# Nanobody design against CheD1

The target is the chemotaxis protein deaminase CheD1 from Bacillota.

Target sequence: MKKVIGIGEMAISNNHNDTIKTFALGSCVGITAYSPLQKVGGIIHIALPRPARIEDANKRYCYYATTGVPYFIHQFSRKYGCAENELVIRIFGGANSTRQNDTFNVGKRNLEIIQHILNDLNLKIRYAEIGETVSRTIELEVGSGDINIWHQKMII

Starting nanobody (VHH, 123 residues): DVQLVESGGGLVQPGGSLRLSCVASGFPIEKNVMGWVRQAPGKGLEWVSDILPYGPVIYADSVKGRFAISRDNAKNTLYLQMNRLKPEDTAVYYCARHSLLGLFRGRSGPDIAGQGTQVTVSS

Here is the predicted structure of the unmutated complex.
């Protein structure tokens, strides 16, 4: 099955025939986790570092790094029994603003908080394709753990 | 001191409902991974449900759609609403706090658990 996830969504699968895809990682960050041992993989598409208010997170856990990343990793532990040392973590996106004077640079802020959260969970990033001024689309093949990546230049 | 005290267990017929409560003292539950685990007679611990800081919830497949975990941060109390109970739900239910790191290192037990409350589902 091909599973497509959007902004603030996630999917996890142990079906070797599944692929999981997400489009348009500009300032957003896609995080993939894969257990080669158990053939379990997933993607979460993070939009923002943290919610402005706690009630914003209650219905949109996957939109925010501070709620979405722990929730994503937690499911690998509880639903599939994956240990942290067996998960291959990769991150994609967090592109820089193409505007000259963007002092809030959401992409950089997303990357900083995500790296901090993963470090707190004792999860090392195996691979990162982040920053730049490109939009990325990624697809995880659950059977192999392979990730396909497409790049597009961001329009100024 | 850190303490978890469960209540609300009992004997119920199949299809019935129970609500478990867990009062925590010595730490704020809203900043911790809190959950329920259970132990059926002669079995190991089985994970039931967790609630994460800021509110995400997750359930074991065996209880999804029947059980609802929640908390009241003002009362520092964790709840488990159990509906459509089955004989296989018979167990001692423990309220638990899990270390975030310990949880991600596999299926280690909780860092703190209560004394447990017995739930018996029998006709």
């Amino acid at each position: 099955m091909k599973k497509v996830i959007g902004i603030g969504e996630m999917a996890i699968s142990n079906n070797h025939n599944d692929t999981i895809k997400t489009f348009a990682l500009g300032s957003c960050v896609g995080i993939t986790a894969y257990s080669p041992l158990q053939k379990v993989g997933g993607i979460i598409h993070i939009a923002l570092p943290r919610p402005a208010r706690i009630e914003d997170a209650n219905k949109r856990y996957c939109y925010y790094a501070t709620t979405g990343v722990p929730y994503f990793i937690h499911q690998f532990s509880r639903k599939y029994g994956c240990a942290e040392n067996e998960l291959v973590i990769r991150i994609f996106g967090g592109a820089n603003s193409t505007r000259q004077n963007d002092t809030f640079n959401v992409g950089k802020r997303n990357l900083e908080i995500i790296q901090h959260i993963l470090n707190d969970l004792n999860l090392k990033i195996r691979y990162a394709e982040i920053g730049e001024t490109v939009s990325r689309t990624i697809e995880l093949e659950v059977g192999s753990g392979d990730i396909n990546i497409w790049h597009q230049k961001m329009i100024i | 001191d850190v303490q978890l005290v469960e209540s609300g267990g009992g004997l119920v017929q199949p299809g019935g409902s129970l609500r478990l409560s867990c009062v925590a003292s010595g730490f704020p539950i809203e900043k911790n991974v809190m959950g329920w685990v259970r132990q059926a007679p002669g079995k190991g611990l089985e994970w039931v449900s967790d609630i994460l800081p800021y509110g995400p919830v997750i359930y074991a497949d065996s209880v999804k759609g029947r059980f609802a975990i929640s908390r009241d941060n003002a009362k520092n109390t964790l709840y488990l609403q159990m509906n459509r109970l089955k004989p296989e739900d018979t167990a001692v239910y423990y309220c638990a706090r899990h270390s975030l790191l310990g949880l991600f290192r596999g299926r280690s037990g909780p860092d703190i658990a209560g004394q447990g409350t017995q739930v018996t589902v029998s006709s």

The target site combines a helical surface, including Tyr61, Pro70, Tyr71, His74, Ser77 and Arg78, with the Gly81 to Ala83 loop and the helical residues just beyond it. Numbering runs sequentially along each chain, without an antibody scheme.

Nothing here is measured in a lab: every structure and outcome comes from computational prediction. Each candidate modifies the incumbent, the best design so far. The first incumbent is the starting design, which has no reliable predicted placement on CheD1.

## 1. Ile58 to Tyr

Binder Ile58 lies just past CDR2, its contacts unknown. The Tyr variant's affinity probably sinks below the incumbent's. Its placement is also uncertain, so contacts cannot explain the loss.

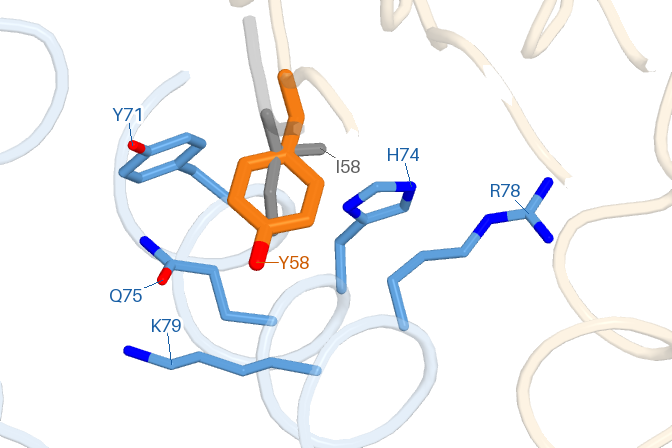
Ile58 to Tyr, with the old side chain gray, the new one orange, and target Tyr71, His74, Gln75, Arg78 and Lys79 blue. Each close-up shows one of several predicted models, with close polar atoms joined by dashes; a bond that most other predictions lack is treated as absent in the text.

## 2. Tyr54 to Asp

Binder Tyr54, in CDR2, has no established partner. If its ring gives way to a short acid, binding is likely to be poorer. No dependable pose emerges to show why.

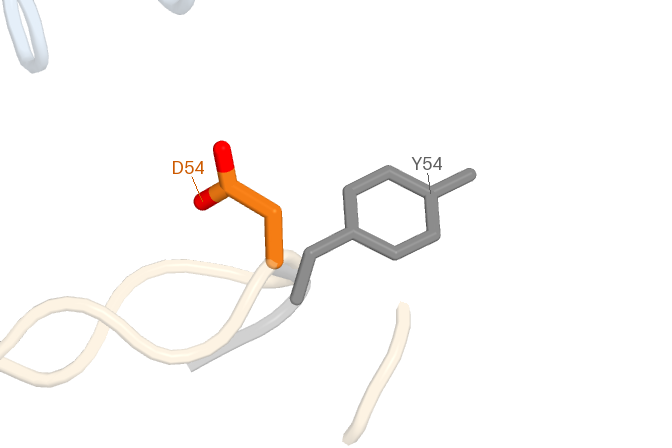
Tyr54 to Asp, with the old binder overlaid on the new pose and no target residue nearby.

## 3. Asp50 to His

Binder Asp50 sits at the base of CDR2, likewise without known contacts. His yields a binder predicted to grip the target less firmly. The complex remains unresolved, though losing the negative charge may matter.

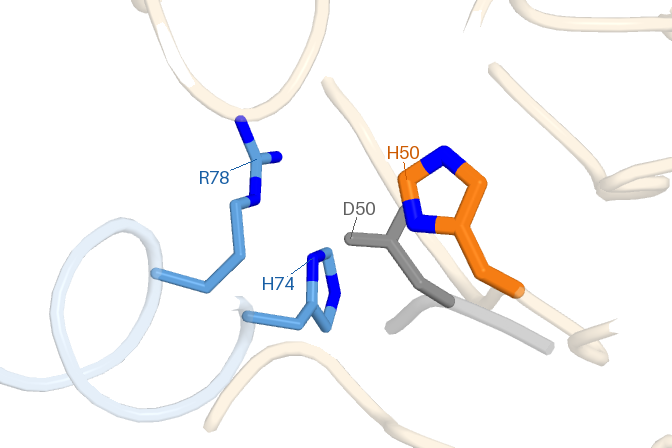
Asp50 to His, beside target His74 and Arg78.

## 4. Ile58 to Asn

This replacement puts a polar amide at binder position 58. With Asn, the binder is expected to grip worse, and it still lacks a trustworthy pose. Since Tyr also loses, the position may prefer an aliphatic side chain.

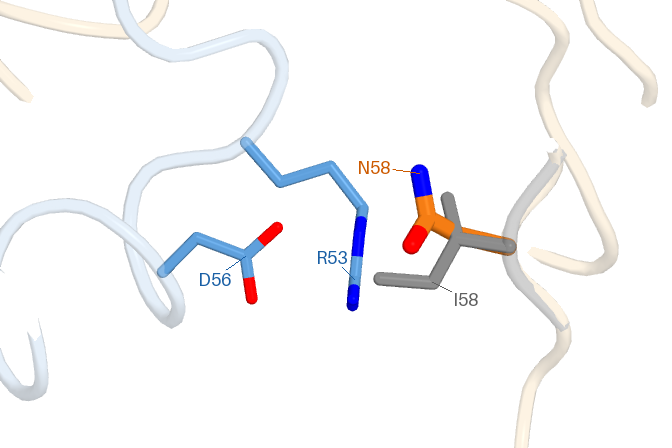
Ile58 to Asn near target Arg53 and Asp56, with the old binder overlaid on the new pose.

## 5. Asp50 to Gly

Gly removes the side chain of binder Asp50 altogether. The replacement is predicted to be unfavorable for binding. Placement stays uncertain, but both His and Gly remove a carboxylate, suggesting that the acid is useful.

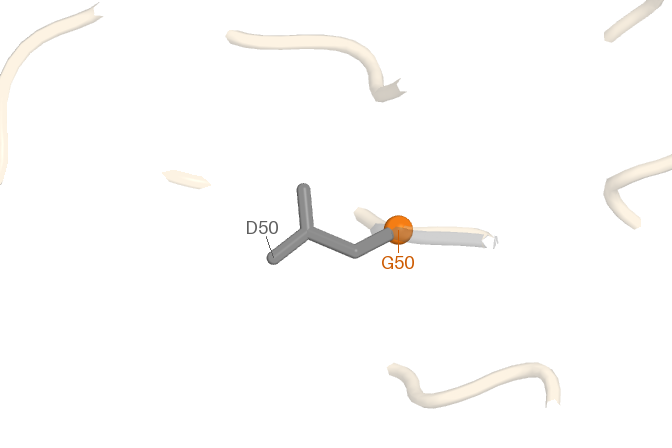
Asp50 to Gly, with the old binder overlaid on the new pose and no target residue in range.

## 6. Asp50 to Tyr, Tyr54 to Leu, Tyr59 to Leu

The binder is modified at three positions in and around CDR2, none with known partners, and its computed affinity falls. No reliable contacts appear. The acid is again missing, but the three effects cannot be separated.

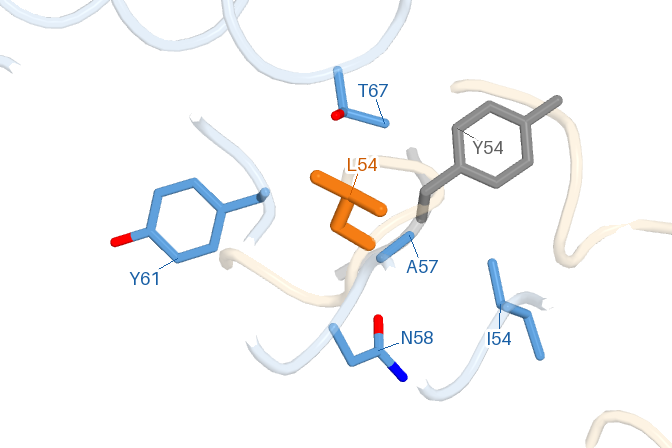
Tyr54 to Leu, with target Ile54, Ala57, Asn58, Tyr61 and Thr67.

## 7. Pro56 to Asp

Binder Pro56 lies within CDR2, its partners undetermined. The Asp variant's affinity probably drops below the incumbent's. Proline may help hold the loop's shape, although there is no credible pose to check this against.

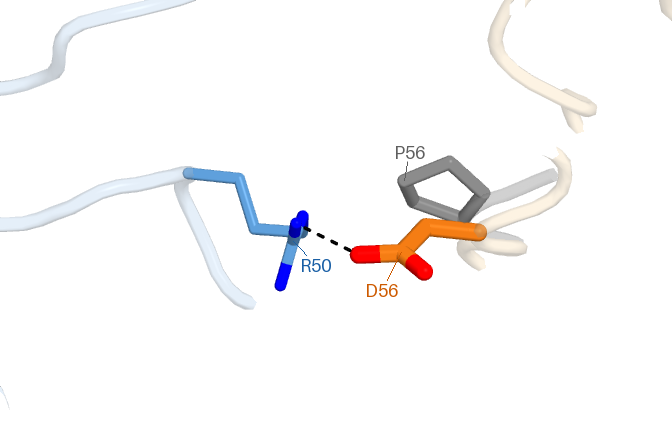
Pro56 to Asp near target Arg50, with the old binder overlaid on the new pose.

## 8. Leu103 to Asn

Binder Leu103 is a hydrophobic CDR3 residue without assigned contacts. If it becomes Asn, binding is likely to be better, and this candidate becomes the incumbent.

The nanobody now has a credible pose, in which Asn103 only grazes target Ala83. So slight a contact does not explain the gain. A polar residue may better suit an exposed position or favor a useful loop shape.

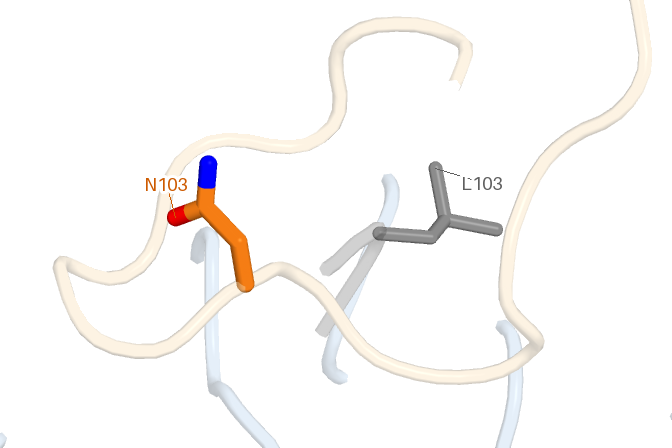
Leu103 to Asn, with the old binder overlaid on the new pose and no target residue close enough to draw.

## 9. Val33 to Thr, Val57 to Met, Leu101 to Phe

In the binder, CDR1 Val33 rests against target His74, and the backbone of CDR2 Val57 hydrogen-bonds to target Tyr61. CDR3 Leu101 nestles among target Ile73, Ala83, Glu84 and Leu87.

Together, the replacements yield a binder predicted to hold less firmly. The pose becomes uncertain. Added polarity at 33 or bulk at 57 or 101 could be responsible, but none is tested alone.

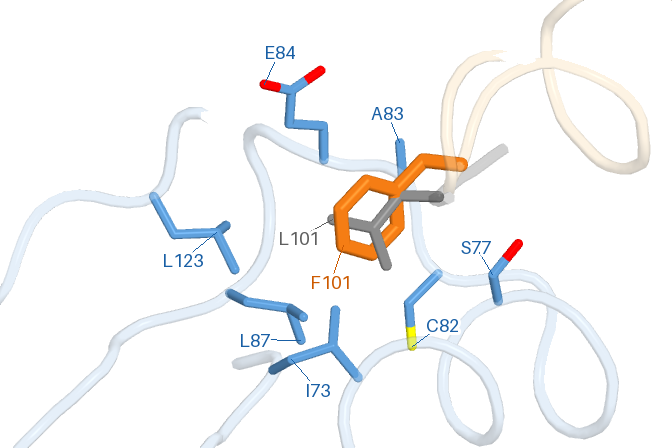
Leu101 to Phe, among target residues including Ile73, Ala83, Glu84 and Leu87.

## 10. Lys31 to Glu, Ile58 to Val, Ser108 to Asn

Binder Lys31, in CDR1, has no consistent partner. Ile58 leans on target Tyr71, and CDR3 Ser108 hydrogen-bonds to target Ser77.

With these replacements, the modelled grip is far worse, and no dependable pose survives. Val may weaken the packing and Asn may disrupt the hydrogen bond, but the charge reversal at 31 could also contribute.

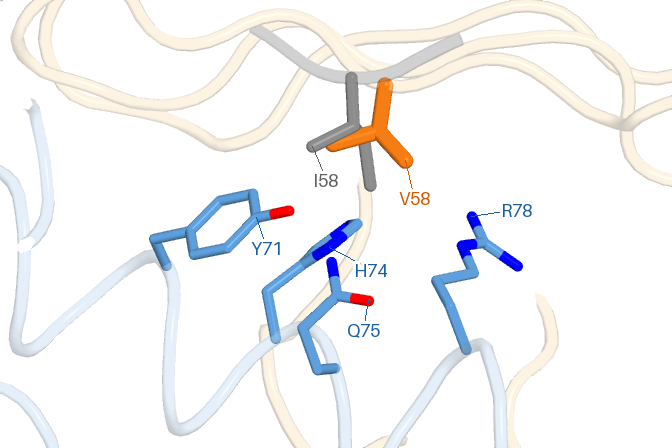
Ile58 to Val, with target Tyr71, His74, Gln75 and Arg78.

## 11. Leu52 to Phe

Binder Leu52, in CDR2, lies against target Pro70 and His74. Phe is predicted to be strongly unfavorable for binding. The placement becomes unreliable, perhaps because this arrangement of the interface cannot accommodate a rigid ring.

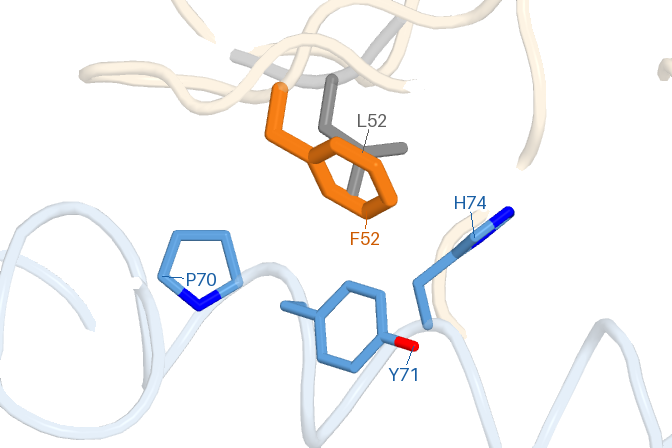
Leu52 to Phe, with target Pro70, Tyr71 and His74.

## 12. Gly102 to Phe

The backbone of binder Gly102, in CDR3, hydrogen-bonds to target Ser77 and to the backbones of Cys82 and Glu84. Phe is introduced here, and predicted affinity falls. The pose loses definition, possibly because a bulky side chain obstructs this close backbone approach.

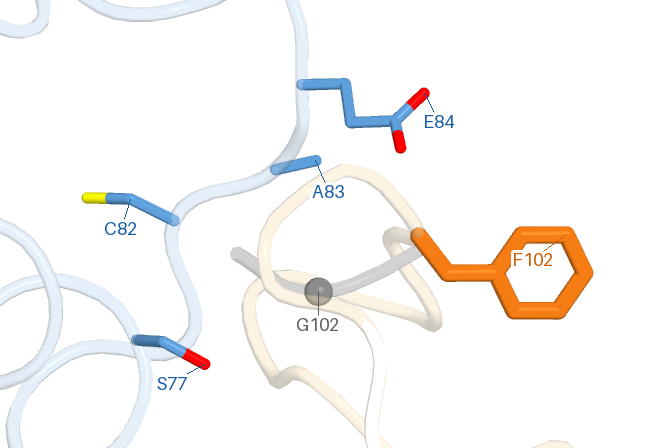
Gly102 to Phe, overlaid on the earlier pose beside target Ser77, Cys82, Ala83 and Glu84.

## 13. Phe104 to Leu

Binder Phe104, in CDR3, only brushes target Ala83. The Leu variant's affinity probably stays level with the incumbent's, and Phe is retained. Leu104 settles against target Asn85 without evident benefit, suggesting a peripheral position that does not need a ring.

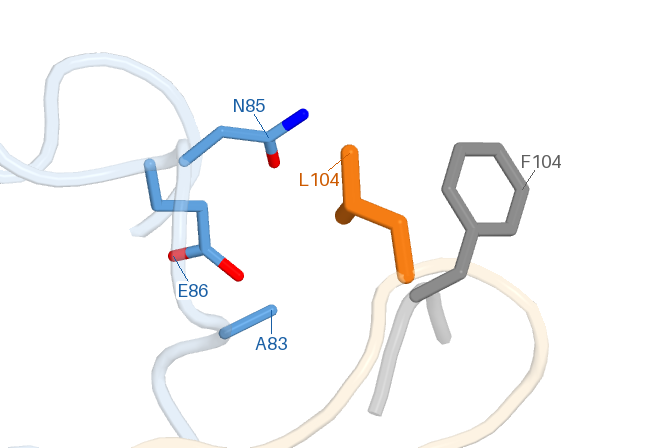
Phe104 to Leu, with target Ala83, Asn85 and Glu86.

## 14. Val57 to Tyr

Binder Val57 reaches target Tyr61 through a backbone hydrogen bond. If it becomes Tyr, binding is likely to be much poorer. No reliable placement remains. Tyr offers the same backbone groups, so its bulk or conformational preference may be disturbing CDR2.

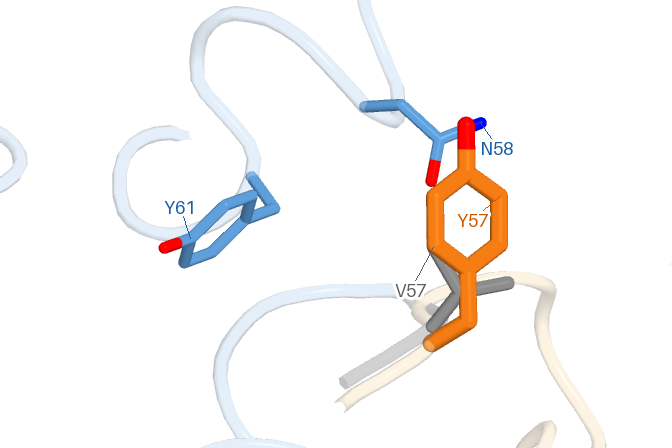
Val57 to Tyr, beside target Asn58 and Tyr61.

## 15. Leu101 to Arg, Gly102 to Ala, Pro110 to Ala

All three positions belong to the binder's CDR3. Leu101 contacts target Ile73, Ala83, Glu84 and Leu87, and the Gly102 backbone bonds to target Ser77, Cys82 and Glu84. Pro110 has no lasting contact.

The combination yields a binder predicted to grip far more firmly, and it becomes the incumbent.

Arg101 hydrogen-bonds through its backbone to target Glu84, Ala102 only skims target Ala83 and Asn85, and Ala110 has no steady partner. Elsewhere, binder Asp50 and His98 gain packing against target His74, while binder Val33 and Leu100 lose their contacts with it. His98 also gains a hydrogen bond to target Ser77. The benefit plausibly comes from CDR3 reseating, and no single replacement can take the credit.

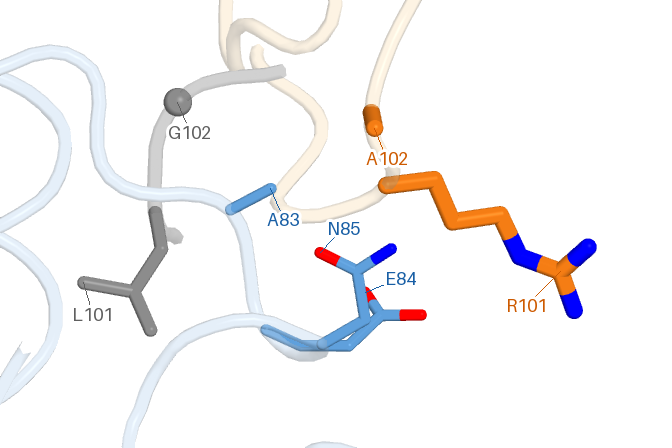
Leu101 to Arg and Gly102 to Ala near target Ala83, Glu84 and Asn85, with the old binder overlaid on the new pose.

## 16. Leu52 to Phe

Binder Leu52 now touches target Tyr71 as well as Pro70 and His74. With Phe, this binder is expected to grip better, and the replacement is kept.

Phe52 meets the same residues, but its surroundings adjust. The binder's Val57 backbone gains a hydrogen bond to target Asn58, Ile58 gains packing against target Tyr61, and His98 against target Ser77. Binder Asp50 stops packing against target His74, and Tyr54 leaves target Thr66 and Pro70.

The same replacement is strongly disfavored in candidate 11, and only the three CDR3 changes separate the two backgrounds. They probably reposition the binder so that the ring fits this proline and aromatic patch.

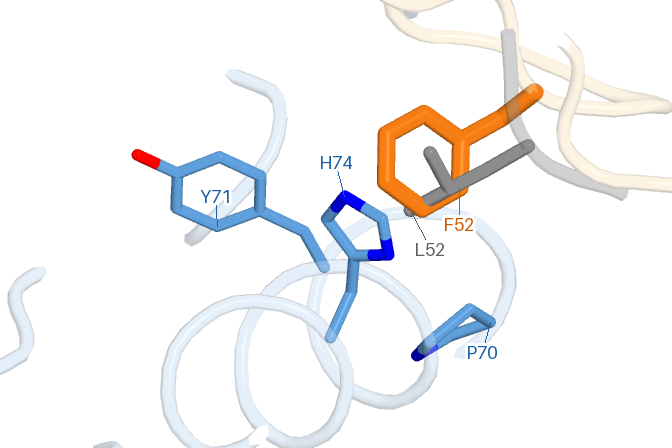
Leu52 to Phe, beside target Pro70, Tyr71 and His74.

## Final design

Candidate 16 is the best overall, with a confidently modelled interface and far better predicted binding than the start. It carries Leu52 to Phe, Leu101 to Arg, Gly102 to Ala, Leu103 to Asn and Pro110 to Ala.

Final sequence: DVQLVESGGGLVQPGGSLRLSCVASGFPIEKNVMGWVRQAPGKGLEWVSDIFPYGPVIYADSVKGRFAISRDNAKNTLYLQMNRLKPEDTAVYYCARHSLRANFRGRSGADIAGQGTQVTVSS

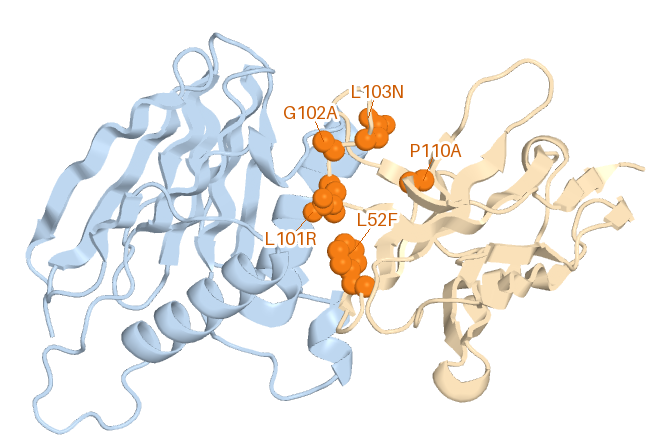
The final complex, with the target pale blue, the binder pale orange and side chains that differ from the start as orange spheres.

## What the predictions favor

On the target's Tyr61, Pro70, Tyr71 and His74 patch, the predictions favor nonpolar cover from binder Phe52, Pro56 and Ile58, with Phe preferred only alongside the revised CDR3. They also favor an acid at binder position 50, where Asp forms a salt bridge with target Arg78 and a hydrogen bond to His74. Binder Trp47 rests against that arginine, while His98 packs against target His74 and hydrogen-bonds to Ser77 and Arg78.

Around the target loop, backbone hydrogen bonds dominate. Binder Leu100 and Arg101 both use their backbones to hold target Glu84, and Leu100 adds nonpolar contact with target Ile73. Binder Arg107 bonds to target Gln38 and the Tyr80 backbone, and the small, polar Ser108 to target Ser77, Gly81 and Cys82. A small residue at binder position 102 and polar Asn at 103 appear to suit this arrangement.

In the backgrounds tried, the predictions disfavor removing the binder's acid at 50, placing Asp at 54 or 56, Tyr or Asn at 58, or a large aromatic at 57 or 102. A rejected packing replacement can still merit another try once a neighboring loop has changed.